Side-chain choices in a minibinder against a glyoxalase-like protein

The target, a bacterial glyoxalase-like domain-containing protein: MTEKTAFTPTSLSPWLTLPNAAVAVTFYKEAFAAVETYRLETPEGLVVKLSVDGAEFWISGSADEEVSAAPNVTDGEPVRMILTVDDPDMLFAKALQAGAVEVFAVGEGHGWRLGRMIDPFGLHWEIGKPLL

The starting design, an 88-residue minibinder: MSEAERLAEELERAFSERYGPPSASFDLSPPERERLRQFLLSLLARKVGGLSAEEVRRVLAVPSVEDAFRRLAREYPEAARRIIEYLR

The site is a stretch of the target's β-strands bordered by loops. The strands present hydrophobic side chains such as Trp15, Tyr38, Trp58 and Trp112, along with the charged Lys49 and Glu126, while the loops supply Glu44, Asp75 and His110. The binder lays its second helix across this surface, with further contacts from neighboring helices and loops.

All structures and binding effects described here are computed predictions, not experimental measurements. Each variant is made from the working design, the best sequence so far, and is compared with it.

P31S, in helix 2, reduces predicted binding. The binder's Pro31 rests against target Trp112, whereas the serine variant cannot be placed reliably on the target. A small polar side chain may be a poor partner for the indole ring. The starting sequence remains the working design.

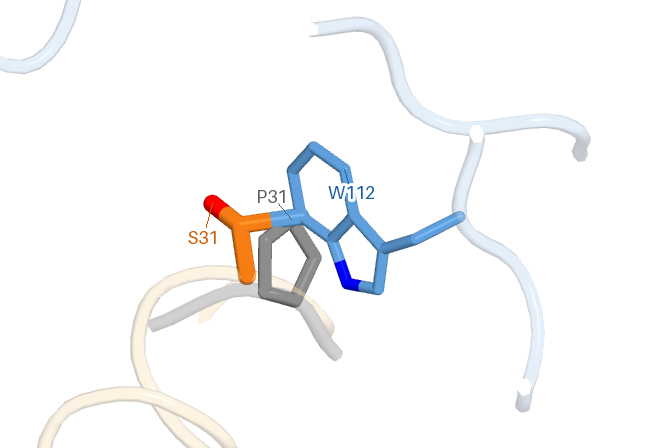
P31S beside target Trp112, with the old side chain in gray, the new one in orange and the target in blue. In every panel, a dashed line is a polar contact in that particular model; the description keeps to bonds found in a majority of the models.

P63L, in the loop before helix 4, is expected to hurt badly. The proline lies against target Phe104, and with leucine no dependable binding arrangement emerges. Since both residues are nonpolar, the difficulty may lie in leucine's size and shape. The mutation is discarded.

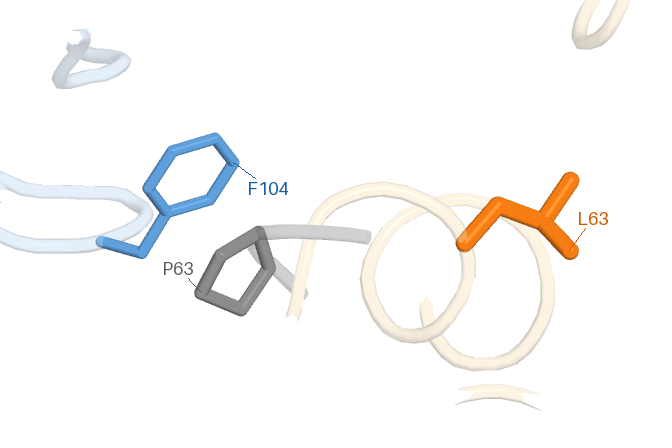
P63L near target Phe104, with the variant superimposed on the earlier design's pose.

With L43R, in helix 2, predicted binding is improved. Leucine sits against target Glu44 and Ser62, a polar setting for a hydrocarbon side chain. Arginine keeps the contact with Glu44 and adds a hydrogen bond to its backbone, and a positive charge probably suits this acidic edge of the site. L43R enters the working design.

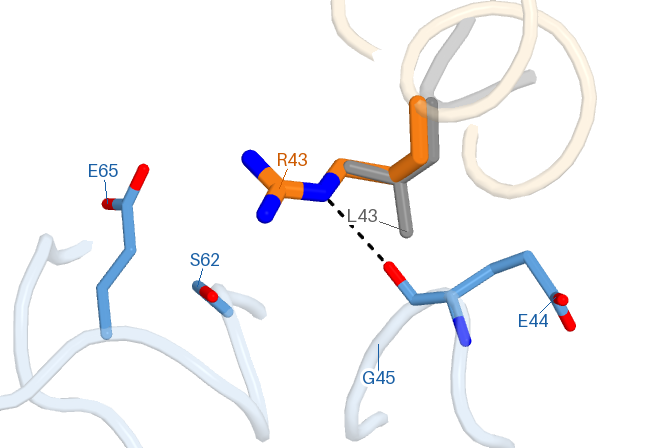
L43R with target Glu44, Gly45, Ser62 and Glu65.

S23I in helix 1 and F26G in the following loop, made together, improve predicted binding. The binder's Ser23 has no persistent partner, and isoleucine only grazes target Tyr38 and Leu40. Glycine gives up most of the phenylalanine's packing against Tyr38, and a hydrogen bond from binder Gln38 to target Arg80 also disappears. These contacts do not explain the gain, and neither mutation can be credited alone. Both are carried forward.

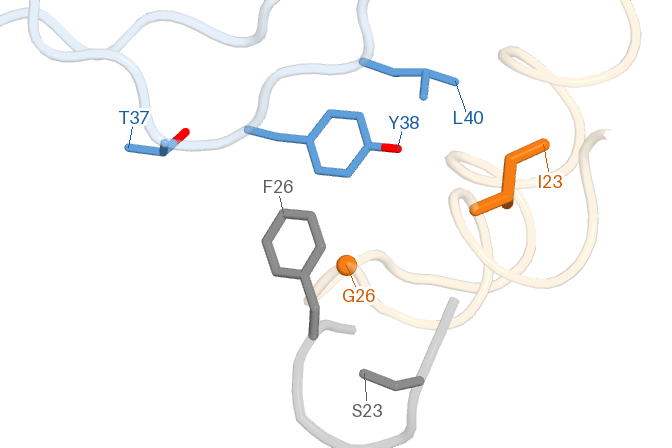
S23I and F26G near target Thr37, Tyr38 and Leu40.

The pair R43Q in helix 2 and Y86H in helix 5 is expected to hurt. Both positions meet target Glu44. Glutamine still touches it but lacks arginine's hydrogen bond to the backbone, while histidine keeps tyrosine's hydrogen bond but loses its packing. Either loss could matter, and contacts gained elsewhere with target Thr42 and Arg116 do not compensate. The working design keeps Arg43 and Tyr86.

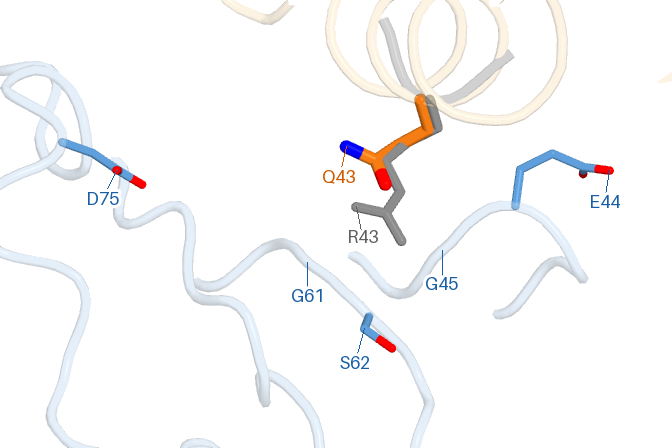
R43Q among target Glu44, Gly45, Gly61, Ser62 and Asp75.

A53R, in helix 3, leaves predicted binding essentially unchanged. Alanine scarcely reaches target Asp75. Arginine forms a hydrogen bond to the backbone of target Thr74, and binder Arg57 gains a salt bridge to target Glu77. Such polar contacts may only just repay the cost of displacing water and ordering long side chains. The mutation is not kept.

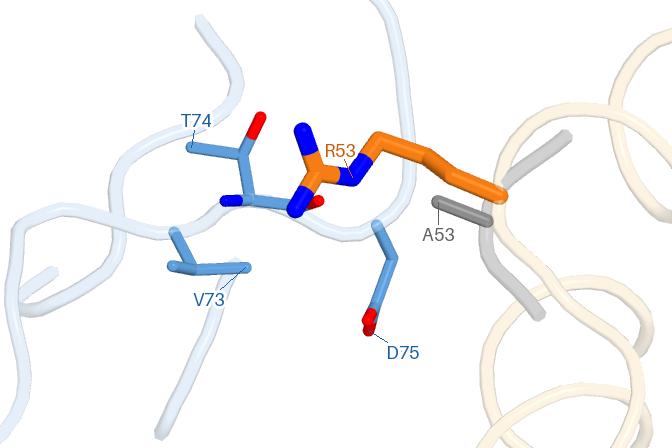
A53R beside target Val73, Thr74 and Asp75.

E34N, in helix 2, is expected to make little difference. Glutamate and asparagine both merely brush target His110, so there seems to be little to lose or gain by the exchange. The working design retains Glu34.

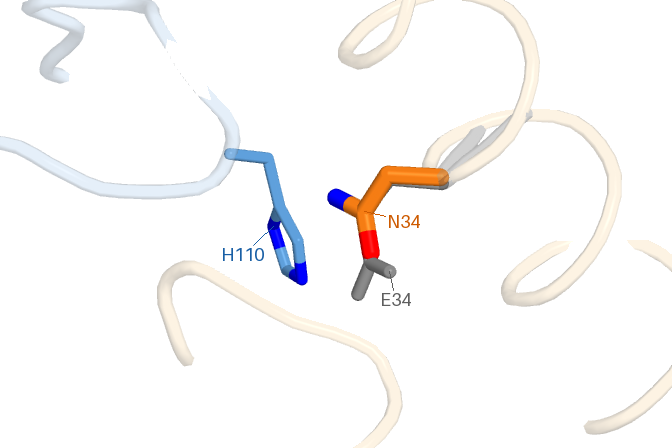
E34N next to target His110.

Predicted binding is reduced by Y19R, in helix 1. Tyrosine both lies against target Glu44 and hydrogen-bonds to it, whereas arginine finds no lasting contact. The salt bridge from neighboring binder Arg18 to Glu44 is lost too. A positive residue near an acidic one does not guarantee an ion pair, and Tyr19 stays.

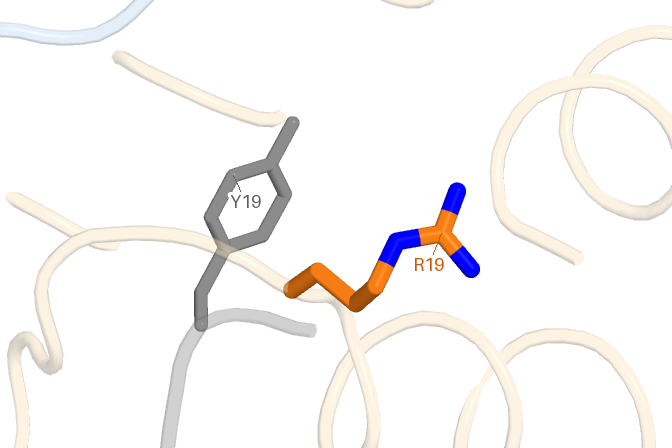
Y19R, with the old binder superimposed on the new pose and no target residue near enough to be drawn.

After F39A, in helix 2, predicted binding is about the same. The phenylalanine ring covers target Gly45, Val47, Ser60 and Gly61, while alanine contacts Trp15. Elsewhere the binder gains contacts with target Tyr38, Leu40 and Thr42, which may offset the missing ring. With no advantage to the mutation, Phe39 is retained.

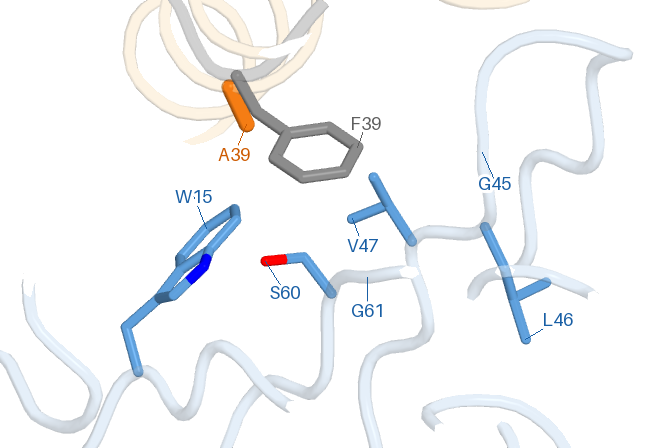
F39A with target Trp15, Gly45, Leu46, Val47, Ser60 and Gly61.

P31L, in helix 2, is expected to help. Where proline meets target Trp112, leucine also reaches Leu114 and Lys129. Other contacts form as well, including one between binder Glu34 and target Trp112. Taken with the serine result, this suggests that the patch rewards fuller nonpolar coverage. Leu31 joins the working design.

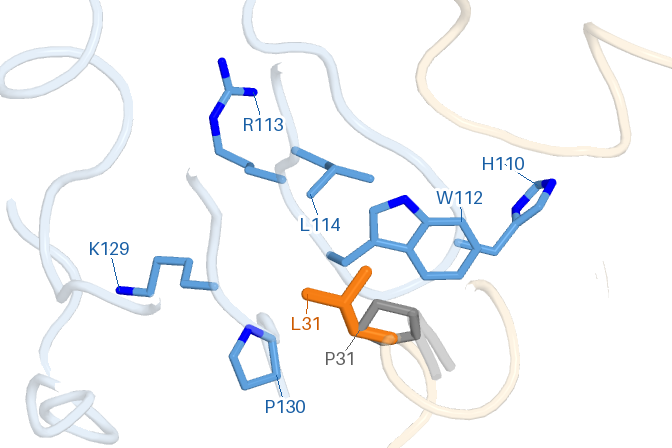
P31L among target residues including Trp112, Leu114 and Lys129.

L44K, in helix 2, greatly reduces predicted binding. The binder's Leu44 makes only a glancing contact with the target's Glu44, and the lysine variant yields no trustworthy model of the complex despite the complementary charge. So slight a contact does not account for the loss. The leucine may instead support the binder's own fold, and it is kept.

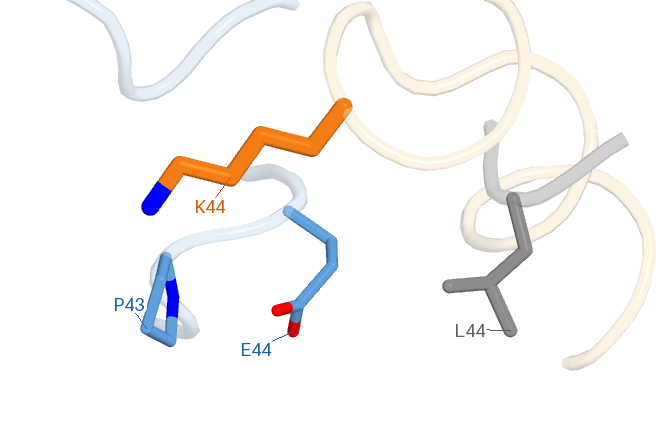
L44K near target Pro43 and Glu44, with the variant overlaid on the earlier design's pose.

With L31F, in helix 2, predicted binding is reduced. Phenylalanine still meets target Trp112 and Leu114 but exchanges Lys129 for Ile82 and Gly128, and binder Leu36 loses its contact with target Leu40. The larger, more rigid ring may shift how the helix sits. Leucine remains at position 31.

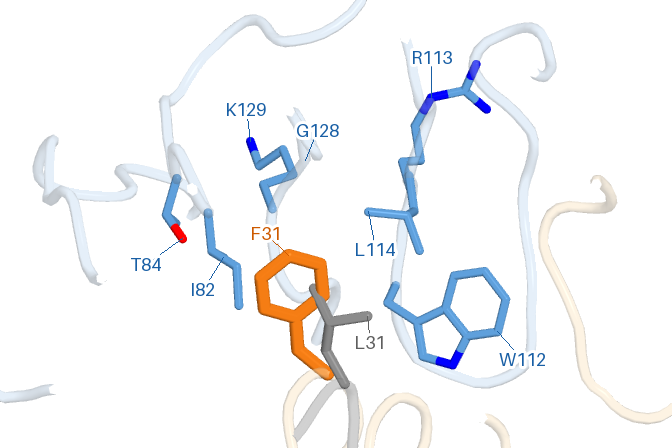
L31F among target residues including Ile82, Trp112, Leu114, Gly128 and Lys129.

P63N, in the loop before helix 4, improves predicted binding. In the working design, proline rests against target Phe104 and Gly107 and makes a backbone hydrogen bond to Trp112. Asparagine hydrogen-bonds to Trp112 and to the target backbone at Gly107, Gly109 and Leu114. Its compact amide can both donate and accept hydrogen bonds, which plausibly suits this exposed backbone as neither proline nor leucine can. The mutation is adopted.

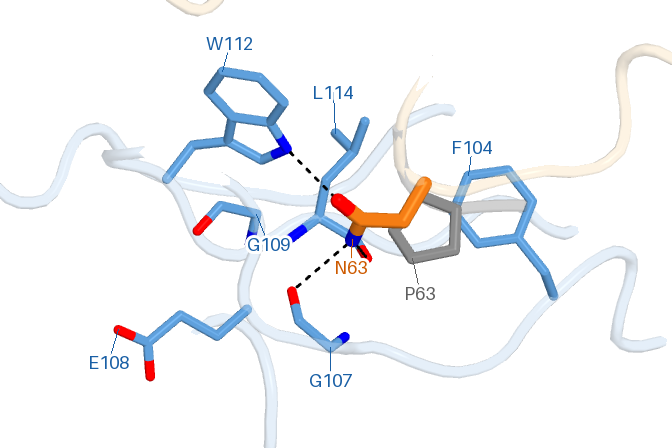
P63N with target Phe104, Gly107, Glu108, Gly109, Trp112 and Leu114.

N63D, at the same loop position, is expected to hurt. Aspartate touches target Phe104 and Leu114 and bonds to Trp112 through its own backbone, but asparagine's hydrogen bonds to the target backbone are gone. Binder Glu66 also loses its hold on target His110. Aspartate has nearly the shape of asparagine but no side-chain donor, which points to the amide NH₂ as the useful feature. Asn63 stays.

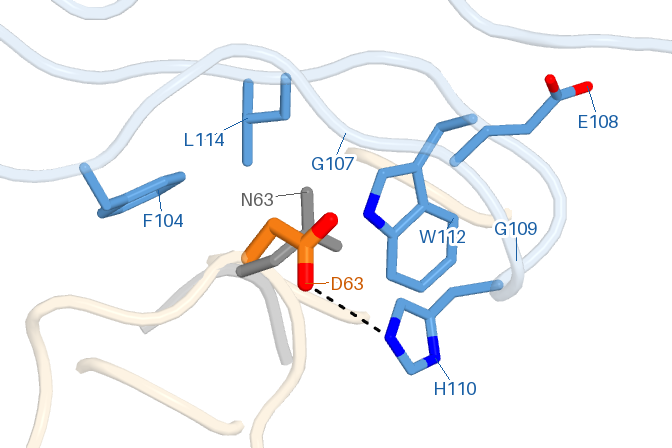
N63D with target residues including Phe104, Gly107, Gly109, His110, Trp112 and Leu114.

Predicted binding is sharply reduced by L40Q, in helix 2. The binder's leucine lightly touches target Leu40, Thr42 and Glu44, and glutamine actually makes firmer contact with target Leu40. Elsewhere, however, binder Pro22 parts from target Tyr38 and Leu40, and binder Asn63 loses its hydrogen bond to target Gly109. A polar residue here may disturb the packing that aligns the binder's helices. The variant is set aside.

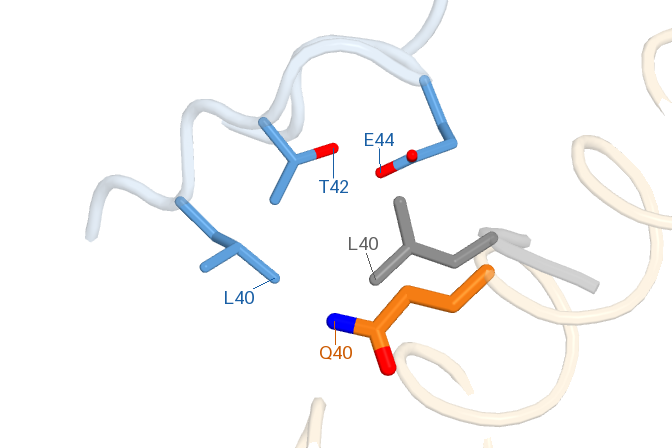
The binder's L40Q beside target Leu40, Thr42 and Glu44.

E66L, in helix 4, leaves predicted binding roughly unchanged. Glutamate lies against target His110 and hydrogen-bonds to it, while leucine preserves only the packing. The hydrogen bond therefore appears dispensable, although the working design keeps Glu66.

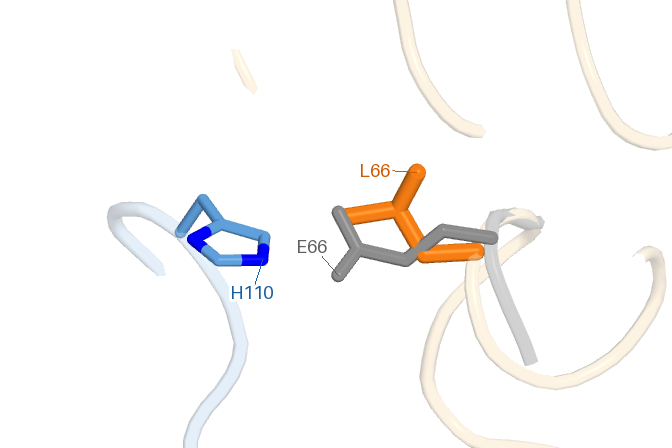
E66L next to target His110.

R18P, in helix 1, is expected to hurt severely. Arginine forms a salt bridge with target Glu44, and the proline variant has no well-defined position on the target. Proline removes the charge and also lacks the backbone NH that a helix uses for hydrogen bonding, so either effect could contribute. Arg18 is retained.

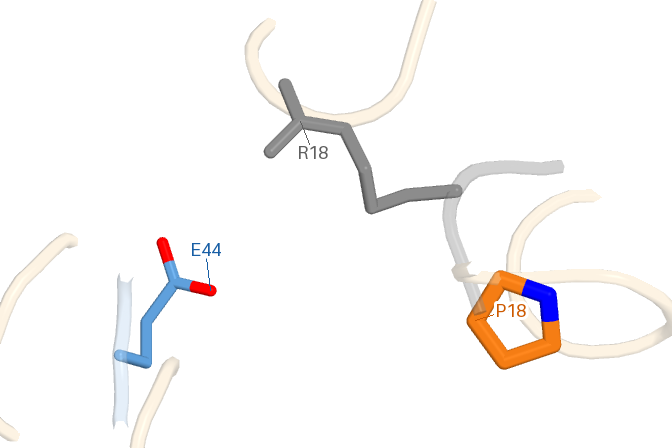
R18P near target Glu44.

Combining R35E and L44K, both in helix 2, greatly reduces predicted binding. The binder's Arg35 lies across target Trp15 and Ile82 and pairs with Glu126, while its Leu44 only skims target Glu44. The double variant cannot be modelled on the target with confidence. Glutamate would plausibly repel Glu126, but L44K was already very damaging alone, so the effect of R35E cannot be separated. Neither mutation is kept.

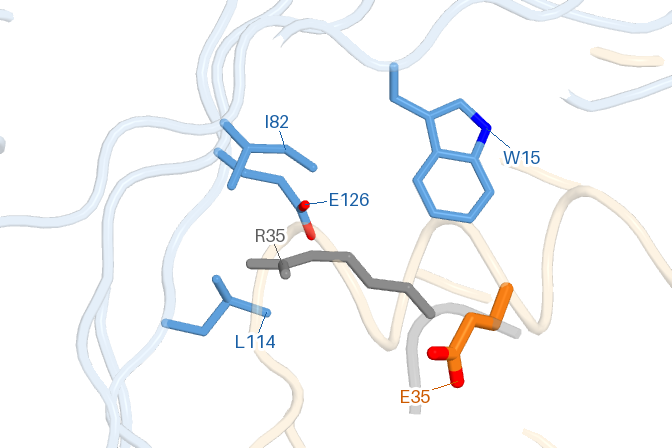
R35E with target Trp15, Ile82, Leu114 and Glu126, the variant being overlaid on the earlier design's pose.

The best design of the series carries S23I, F26G, P31L, L43R and P63N. Its predicted binding is much improved over the start, and its interface is modelled with confidence.

Its sequence: MSEAERLAEELERAFSERYGPPIASGDLSPLERERLRQFLLSRLARKVGGLSAEEVRRVLAVNSVEDAFRRLAREYPEAARRIIEYLR

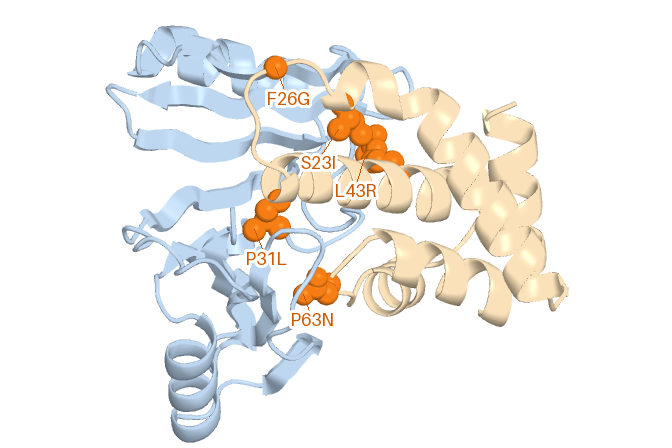
The whole final complex, with the target in pale blue, the binder in pale orange and the side chains that differ from the start as orange spheres.

Against this target, the predictions favor a helix that covers the hydrophobic strands and matches the charges around them. A medium-sized aliphatic residue at binder position 31 suits target Trp112 and Leu114, with leucine preferred to the other residues tried. Binder Leu36 covers target Tyr38, Leu40 and Val47, while binder Glu32 and Arg35 pair with target Lys49 and Glu126, respectively, although no variant isolates these contributions.

At the edges of the site, the predictions favor well-placed polar groups. Binder Arg18, Tyr19, Arg43 and Tyr86 gather around target Glu44, and in the final model binder Arg43 and Arg46 form salt bridges with target Asp75. Binder position 63 does best with a small neutral amide that can hydrogen-bond to the target backbone. Positions 34, 39, 53 and 66 tolerate the substitutions tried, and Ile23 with Gly26 is favored as a pair. The changes predicted to hurt, and so best avoided, include serine or phenylalanine at 31, leucine or aspartate at 63, proline at 18, arginine at 19, and polar replacements for the binder's Leu40 and Leu44, even though those leucines have little direct contact with the target.